# Editing a nanobody against Candida auris uL30m

The target was large ribosomal subunit protein uL30m from Candida auris.

Target sequence: MSQNWFYRITQLRSTIGMPPVTRKNIAALGLKRRNQTVYQRVSAATAHRLRLVKELVRIDLLKENEIEEAKKQDKQKWPKGFAQVGKL

Starting nanobody, numbered sequentially along its chain: QVQLVESGGGLVQPGGRLRLSCAASGFTSEIIPMQWYRQSPGTERELVAAIPAIFDLTDYGDSVKGRFTISRDNAKTTVYLEMNSLKPEDTATYYCSALADDVDYWGRGTQVTVSS

Predicted starting complex, target first:
């Protein structure tokens, strides 16, 4: 069984006031609000979509087997100003 | 049409280094997610490195993190795998892979053997 790579995508900015095409691309990624994180399989189509909205999102790369741990960390984000040794 | 050609494999001593290349041609998109996998006889194919065609993001398999570096050229159709501090367990056939549209493309592989 081969593993796949995934984009971990976090919306950093609201889509309010953005052009319809930008809002469509954000929605197609499954993003609804600022600070929401979604996981999408790496593909040429998704990469193209991400390039269109790059200024609105943070993108990380994960292996398929890392997703469960990443979801746990998304729920337990460290407070601002905490030591950054464990997360970047 | 669509073609992936790996090169740069060979025999090297432990602690040595090699640079693999993957030349991609025949794709309609200029920027394609590219990956390296490896397989030793009797084992399953293992993720080595990925360059997912967004910004300069890269990621690596746990066993090679810190020793291998993936990169691509400005034409974005050739990717490289720089392998440093090679170990006998890195011995494998290394395959280049491209995630175009609805299919994954694979090269024929290039052999890397690390032996004293």
């Amino acid at each position: 069984m081969s593993q796949n790579w995934f984009y971990r995508i976090t919306q950093l900015r609201s889509t309010i006031g953005m052009p319809p095409v930008t809002r469509k691309n954000i929605a197609a990624l499954g993003l609804k609000r600022r600070n929401q994180t979604v996981y999408q399989r790496v593909s040429a189509a998704t990469a193209h979509r991400l390039r269109l909205v790059k200024e609105l999102v943070r993108i990380d790369l994960l292996k398929e087997n890392e997703i469960e741990e990443a979801k746990k960390q998304d729920k337990q984000k460290w407070p601002k100003g905490f030591a950054q040794v464990g997360k970047l | 049409q669509v073609q992936l050609v790996e090169s740069g494999g060979g025999l090297v001593q432990p602690g040595g280094r090699l640079r693999l290349s993957c030349a991609a041609s025949g794709f309609t998109s200029e920027i394609i997610p590219m990956q390296w996998y490896r397989q030793s006889p009797g084992t399953e194919r293992e993720l080595v490195a990925a360059i997912p065609a967004i910004f300069d993001l890269t990621d690596y398999g746990d066993s090679v993190k810190g020793r291998f570096t993936i990169s691509r050229d400005n034409a974005k159709t050739t990717v490289y795998l720089e392998m440093n501090s090679l170990k006998p367990e890195d011995t494998a056939t290394y395959y280049c892979s491209a995630l175009a549209d609805d299919v994954d493309y694979w090269g024929r592989g290039t052999q890397v053997t690390v032996s004293s």

All structures and binding outcomes here were computed, not measured in experiments.

## CDR2 and its neighbours

The first mutant combined p.Pro33Asn, p.Ala53Pro and p.Asp59Tyr. In the binder, Pro33 had rested on target residues Val42, Ser43 and Ala44, Ala53's backbone had hydrogen-bonded to target Arg51, and Asp59 had touched target Trp5 and Leu61 and paired with target Lys63. There was reason to expect neither stronger nor weaker binding, so the starting sequence remained the working design. The binder shifted, Asn33 and Pro53 contributed little contact, and Tyr59 hydrogen-bonded to target Glu66. Gains, including a salt bridge from binder Glu30 to target Arg51, may have offset the losses.

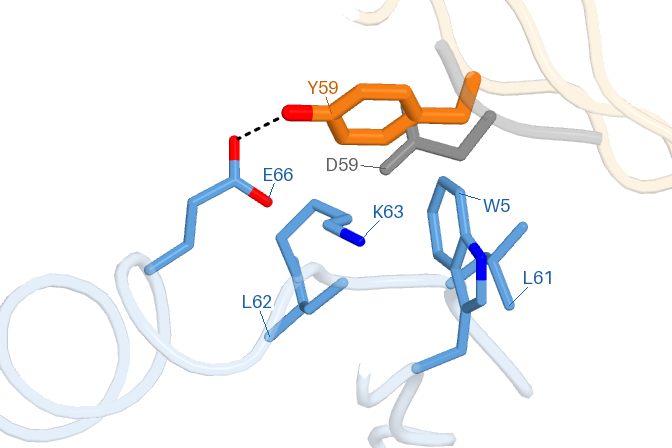
The p.Asp59Tyr edit near target Trp5, Lys63 and Glu66, with the old side chain gray, the new one orange and target residues blue. These views use one predicted model apiece and draw its polar contacts as dashes; the text goes by what most predictions agree on, which may be fewer bonds.

Next, p.Leu57Asn and p.Asp59Trp replaced a leucine lying against target Ile59 and the aspartate paired with target Lys63. The predicted effect on binding was negative. No reliable bound arrangement emerged, perhaps because a polar amide suited the hydrophobic contact poorly and tryptophan added bulk while removing the charge.

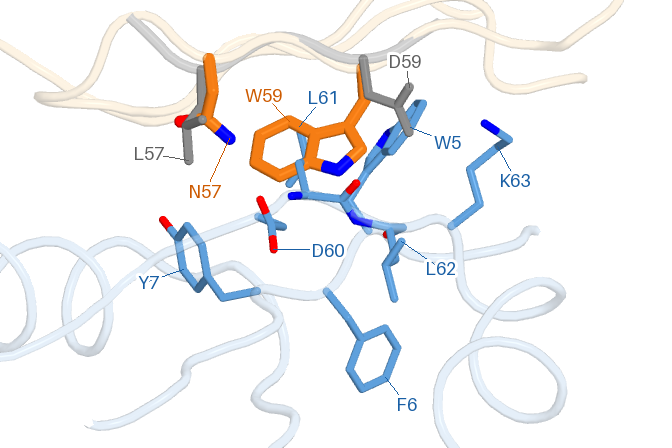
The p.Asp59Trp and p.Leu57Asn edits, overlaid on the earlier pose, near target Trp5, Tyr7, Leu61 and Lys63.

The edits p.Ile31Ala and p.Leu57Met changed a residue that only grazed target Arg51 and, again, the leucine on target Ile59. All told, this mutant was predicted to bind more weakly. Its placement was uncertain. Methionine kept the hydrophobic character, so leucine's shape may have mattered, or Ile31 may have supported its own loop.

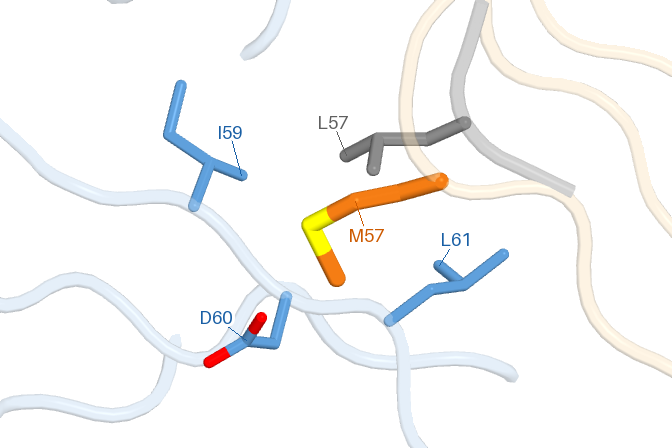
The p.Leu57Met edit, overlaid on the earlier pose, near target Ile59, Asp60 and Leu61.

Another mutant paired p.Leu57His, at the contact with target Ile59, with p.Thr58Asn, where threonine had brushed target Leu61. The binder's modelled hold on the target loosened. It could not be positioned with confidence, and histidine may have been too polar a partner for isoleucine.

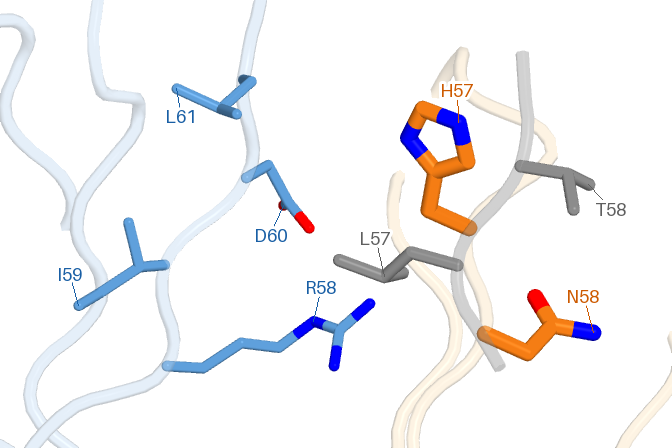
The p.Leu57His and p.Thr58Asn edits near target Ile59, Asp60 and Leu61.

Then came p.Pro52Ala and p.Asp59Glu. Pro52 had lain against target Tyr7 and Leu61, its backbone hydrogen-bonded to that tyrosine, while Asp59 had paired with target Lys63. With these edits, predicted binding weakened. The complex was poorly defined. Losing proline could have relaxed CDR2, and the longer acid could have approached the like charge of target Glu66.

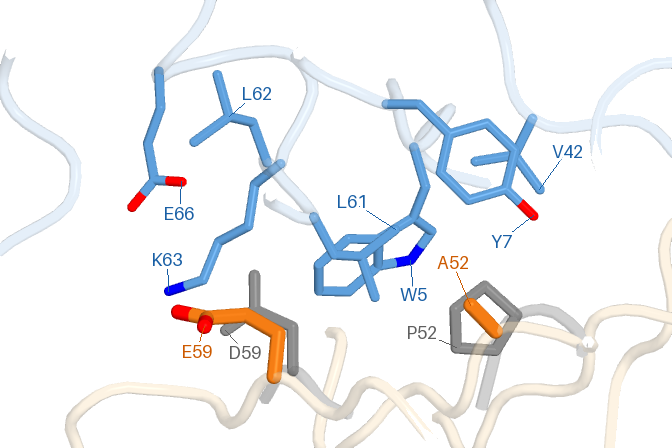
The p.Asp59Glu and p.Pro52Ala edits near target Trp5, Tyr7, Lys63 and Glu66.

The edits p.Ile54Leu and p.Leu57Ile exchanged isomers at the contact with target Tyr7, Leu50 and Arg51 and at the one with target Ile59. There was reason to expect weaker binding, and the starting sequence again stayed in place. No dependable pose was found. Only branching had changed, which suggested that shape mattered at one or both sites.

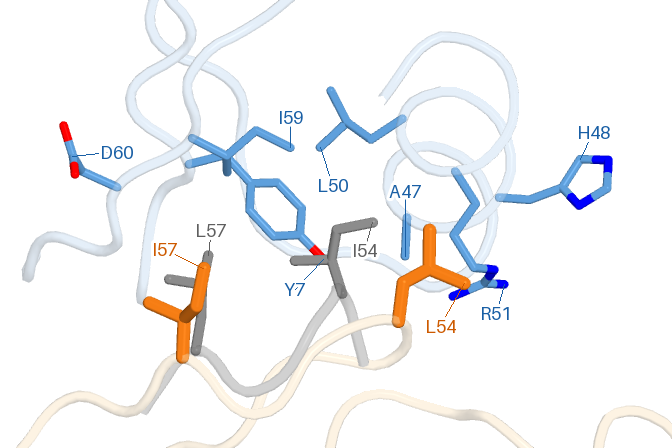
The p.Ile54Leu and p.Leu57Ile edits, overlaid on the earlier pose, near target Tyr7, Leu50, Arg51 and Ile59.

## The surface around target Trp5 and Leu61

In CDR1, p.Ile32Val shortened a residue with no stable target contact, and p.Pro33Leu replaced the proline on target Val42, Ser43 and Ala44. The computed effect on binding was positive, and this mutant became the working design. Val32 took over the contacts with target Ser43 and Ala44, while Leu33 reached target Trp5 and Leu61. Covering that hydrophobic patch probably outweighed losing binder Pro52's packing on target Tyr7 and binder Asp62's salt bridge with target Lys63.

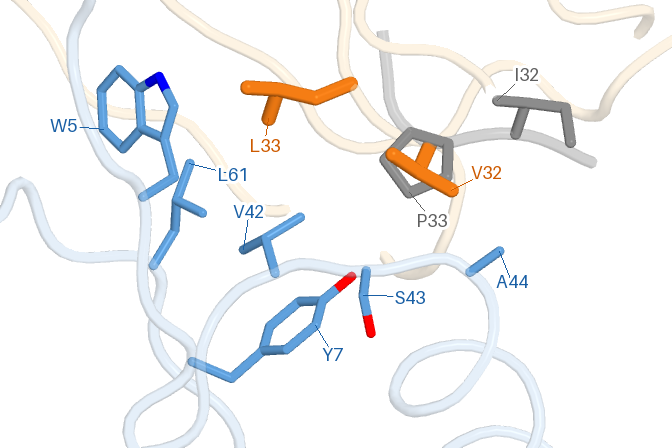
The p.Pro33Leu and p.Ile32Val edits near target Trp5, Ser43, Ala44 and Leu61.

The following mutant carried p.Leu33Thr, at the new contact with target Trp5 and Leu61, and p.Thr58Arg, at the fringe of target Leu61. All told, it was predicted to bind far more weakly. It had no trustworthy pose. Short, polar threonine probably covered the patch poorly, though the added arginine could also have contributed.

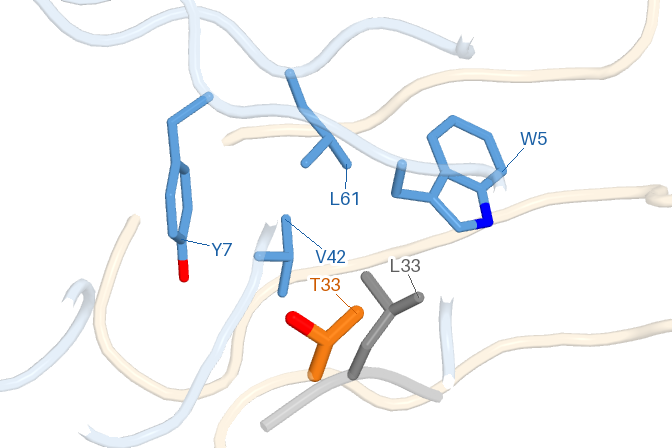
The p.Leu33Thr edit near target Trp5, Val42 and Leu61.

In CDR2, p.Pro52Tyr and p.Ile54Leu changed residues that now touched target Leu61 and target Ala47 and Arg51, respectively. The predicted hold on the target loosened sharply. The binding position was unresolved. A large ring in place of proline may have distorted the loop, although leucine at 54 had also featured in an earlier setback.

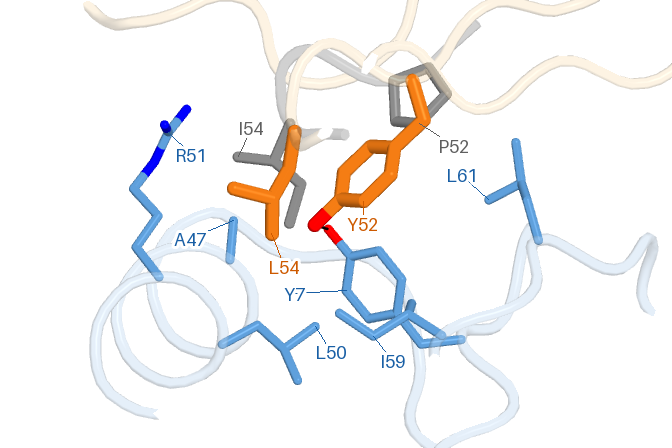
The p.Ile54Leu and p.Pro52Tyr edits near target Tyr7, Ala47, Arg51 and Leu61.

The edits p.Gln35Lys and p.Ala50Tyr altered two residues lying against target Trp5, with Gln35 also hydrogen-bonded to it. With this pair, modelled binding weakened. Lys35 still touched the tryptophan but lacked the hydrogen bond, and Tyr50 reached both it and target Leu61. The binder moved, losing Tyr37's hydrogen bond to the backbone of target Gln3, so the extra bulk may have displaced useful contacts.

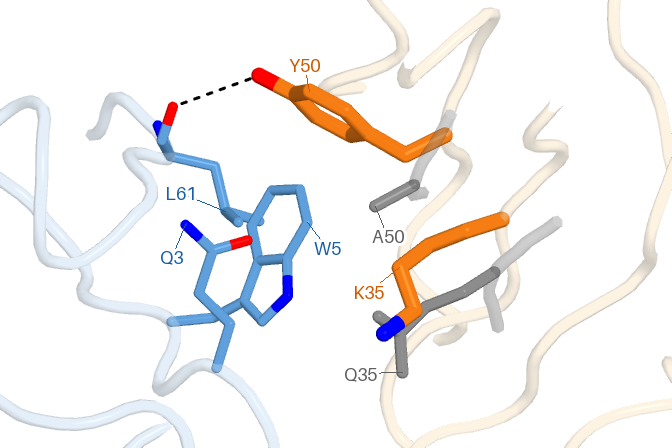
The p.Ala50Tyr and p.Gln35Lys edits near target Gln3, Trp5 and Leu61.

## The target's Arg51 helix and adjoining surface

Binder Glu30 now formed a hydrogen bond with target His48 and a salt bridge with target Arg51, while Ala53 had no persistent contact. There was reason to expect that p.Glu30Phe with p.Ala53Leu made binding stronger, and both entered the working design. Phe30 settled against target Ala44 and His48, whereas Leu53 found no steady partner. Aromatic packing may have compensated for the lost polar bonds, but an indirect effect of Leu53 remained possible.

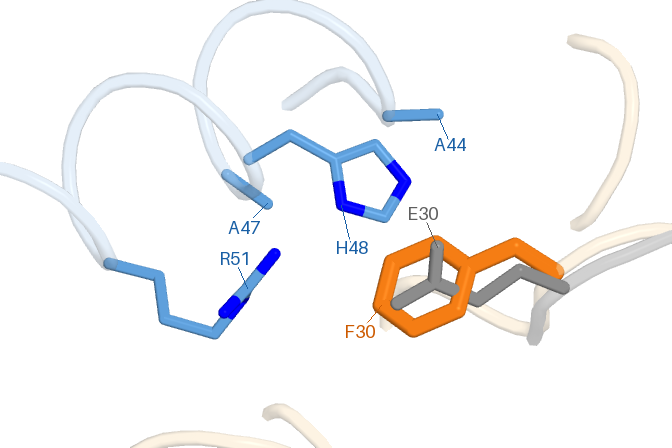
The p.Glu30Phe edit near target Ala44, His48 and Arg51.

Next, p.Phe30Leu removed the ring on target Ala44 and His48, and p.Ala50Leu enlarged the residue on target Trp5. The predicted effect was strongly negative. No credible complex emerged. As with tyrosine earlier, a larger residue at binder position 50 may have crowded the tryptophan, though the lost ring could also have mattered.

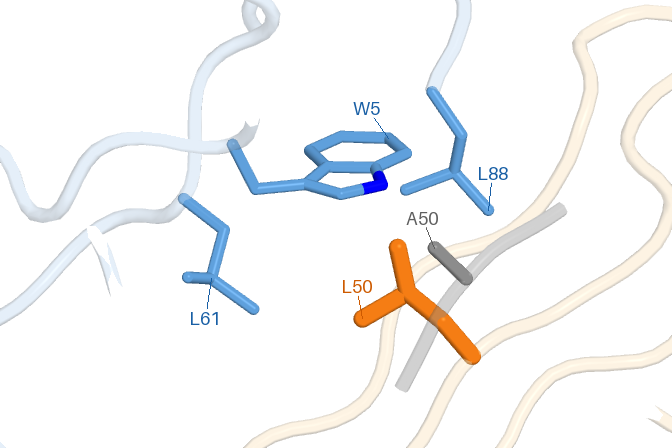
The p.Ala50Leu edit near target Trp5 and Leu61.

The edit p.Val32Ile restored the original residue where valine touched target Val42, Ser43 and Ala44, and p.Ser97Phe changed a CDR3 residue with no lasting contact. All told, the mutant was expected to bind much more weakly. Its pose was unreliable, leaving the cause unclear. Isoleucine had been tolerated in the starting design, so suspicion fell partly on the bulky Phe97.

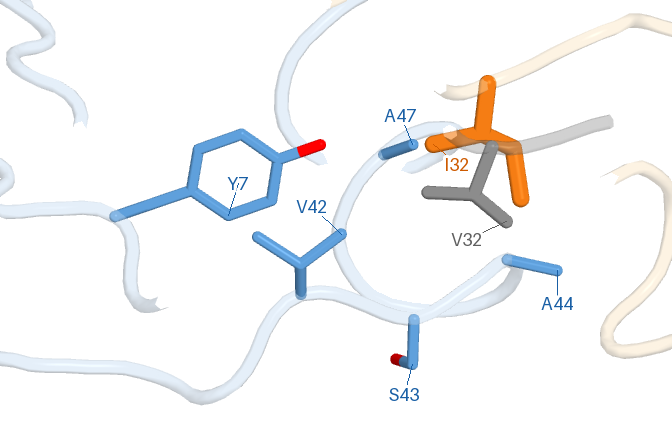
The p.Val32Ile edit near target Val42, Ser43 and Ala44.

Another mutant joined p.Leu33Met, on target Trp5 and Leu61, with p.Phe55Gly, whose ring had spanned target Tyr7, Ala47, Leu50 and Ile59. The computed hold loosened greatly. Met33 kept leucine's partners and added target Val42, but Gly55 scarcely reached target Ile59. Removing the ring from that hydrophobic surface was the likelier cause.

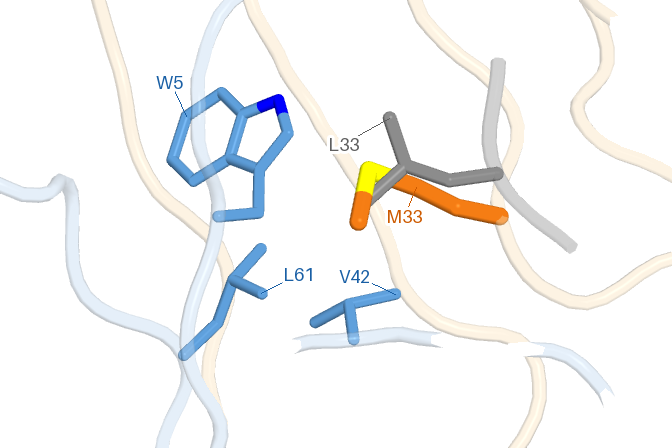
The p.Leu33Met edit near target Trp5, Val42 and Leu61.

The edits p.Phe30Glu, p.Leu33Phe and p.Ile54Asp came together. Phe30 had touched target Ala44 and His48, Leu33 target Trp5 and Leu61, and Ile54 target Ala47 and Arg51. Predicted binding improved, and this mutant became the working design. Glu30 and Asp54 both formed salt bridges with target Arg51, while Phe33 covered target Trp5, Val42 and Leu61. Acids around the arginine and a broad ring on the hydrophobic patch were plausible gains, though their shares could not be separated.

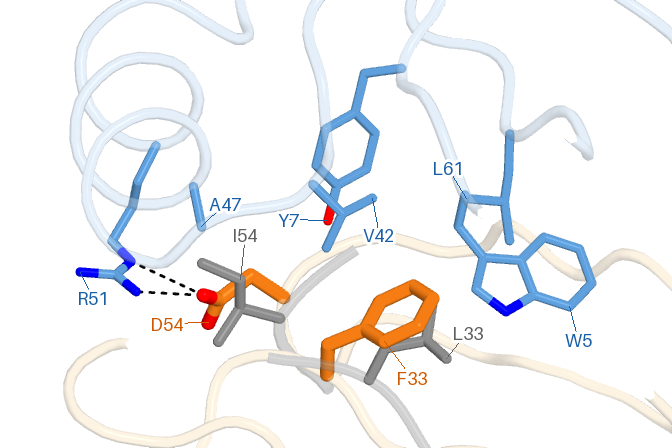
The p.Leu33Phe and p.Ile54Asp edits near target Trp5, Val42, Arg51 and Leu61.

## CDR3 and the other loops

One mutant combined p.Leu57Phe, p.Leu99Phe and p.Asp102Phe. Leu57 had contacted target Tyr7, Ile59, Asp60 and Leu61, Leu99 had rested on target Val42 and Ser43, and Asp102 had hydrogen-bonded to the backbone of target Ala44. There was reason to expect far weaker binding. Phe57 retained only target Ile59, while Phe99 reached target Gln3, Trp5 and Val42, and Phe102 met target Gln3, Arg41 and Ser43. The rings apparently pushed the binder into a new position, costing Glu30's salt bridge with target Arg51 and Gln35's hydrogen bond to target Trp5.

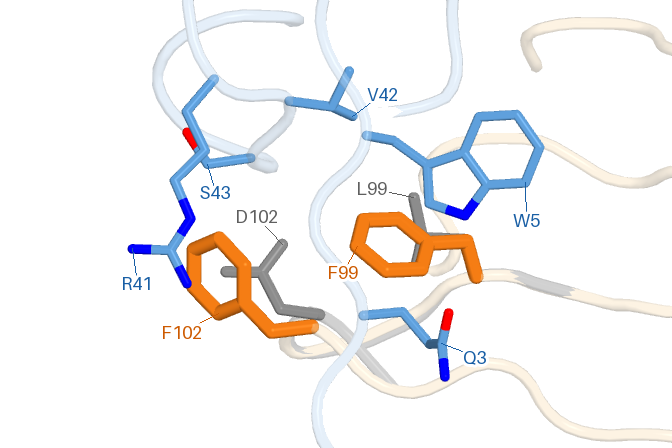
The p.Asp102Phe and p.Leu99Phe edits near target Gln3, Trp5, Arg41 and Val42, with the old binder overlaid on the new pose.

The edits p.Phe33Val, p.Ala50Glu and p.Leu57Phe changed the ring on target Trp5, Val42 and Leu61, the alanine on that tryptophan, and the leucine spanning target Tyr7 and Ile59 to Leu61. The modelled effect was strongly negative. No convincing pose remained. Valine may have underfilled the patch, glutamate may have brought charge into a tight nonpolar site, and Phe57 may again have fitted poorly.

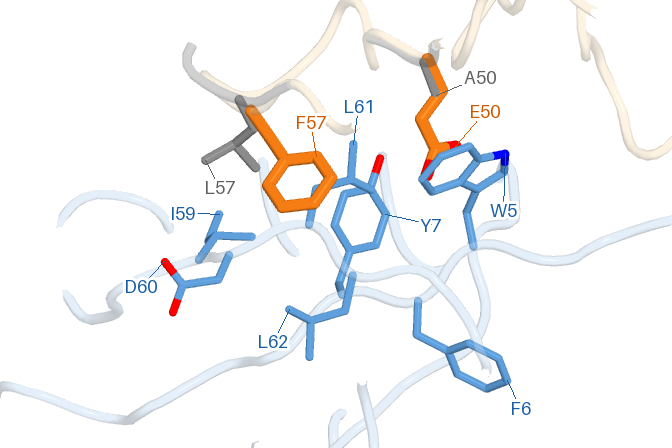
The p.Leu57Phe and p.Ala50Glu edits, overlaid on the earlier pose, near target Trp5, Tyr7, Ile59 and Leu61.

A further mutant carried p.Glu30Arg, p.Leu99Ser and p.Asp104Asn. Glu30 had paired with target Arg51, Leu99 had touched target Val42 and Ser43, and Asp104 had skimmed target Met1 and Ser2. All told, it was predicted to bind far more weakly. Arg30 lay against the like charge of target Arg51, and neither Ser99 nor Asn104 held a steady contact. Repulsion and lost packing probably both contributed.

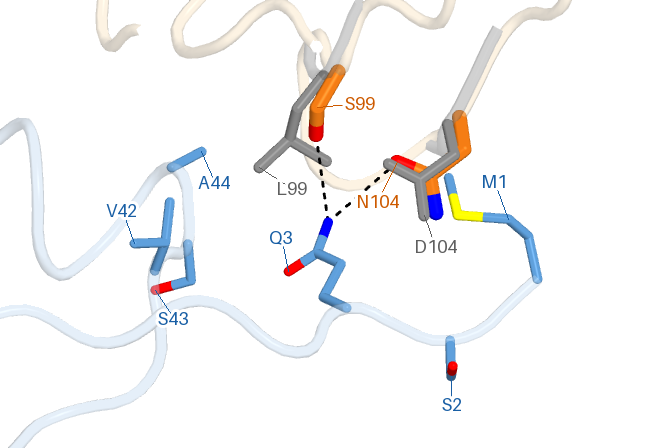
The p.Leu99Ser and p.Asp104Asn edits near target Met1, Ser2, Val42 and Ser43.

## The whole interface

The best design overall carried p.Ile32Val, p.Pro33Phe, p.Ala53Leu and p.Ile54Asp, with Glu30 restored. It was predicted to bind far better than the start, through a confidently modelled interface.

Final sequence: QVQLVESGGGLVQPGGRLRLSCAASGFTSEIVFMQWYRQSPGTERELVAAIPLDFDLTDYGDSVKGRFTISRDNAKTTVYLEMNSLKPEDTATYYCSALADDVDYWGRGTQVTVSS

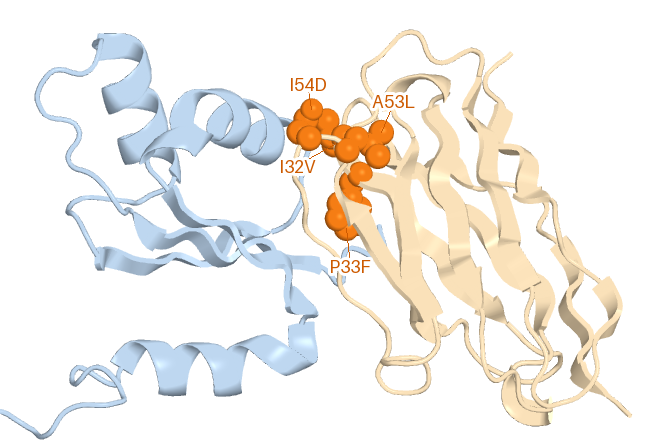
The final complex, with the target pale blue, the binder pale orange and side chains that differ from the start as orange spheres.

Because edits always came in groups, preferences at single positions remained inferences. The predictions favored a large hydrophobic residue at binder position 33, over target Trp5, Val42 and Leu61, beside a small Ala50 and a hydrogen-bonding Gln35. They favored Val32 on target Ala44 and Ala47, and acids at 30 and 54 around target Arg51, although phenylalanine also served at 30. In CDR2, they favored keeping Pro52, aromatic Phe55 and Leu57 on the surface around target Tyr7 and Ile59. Binder Asp59 and Asp62 paired with target Lys63, while Leu99 and Asp102 supplied packing and a hydrogen bond along target Val42 to Ala44.

The predictions disfavored mutants with threonine or valine at binder position 33, added bulk at 50, leucine at 54, glycine at 55, any of the tested replacements at 52 or 57, extra aromatic rings in CDR3, or a positive charge facing target Arg51.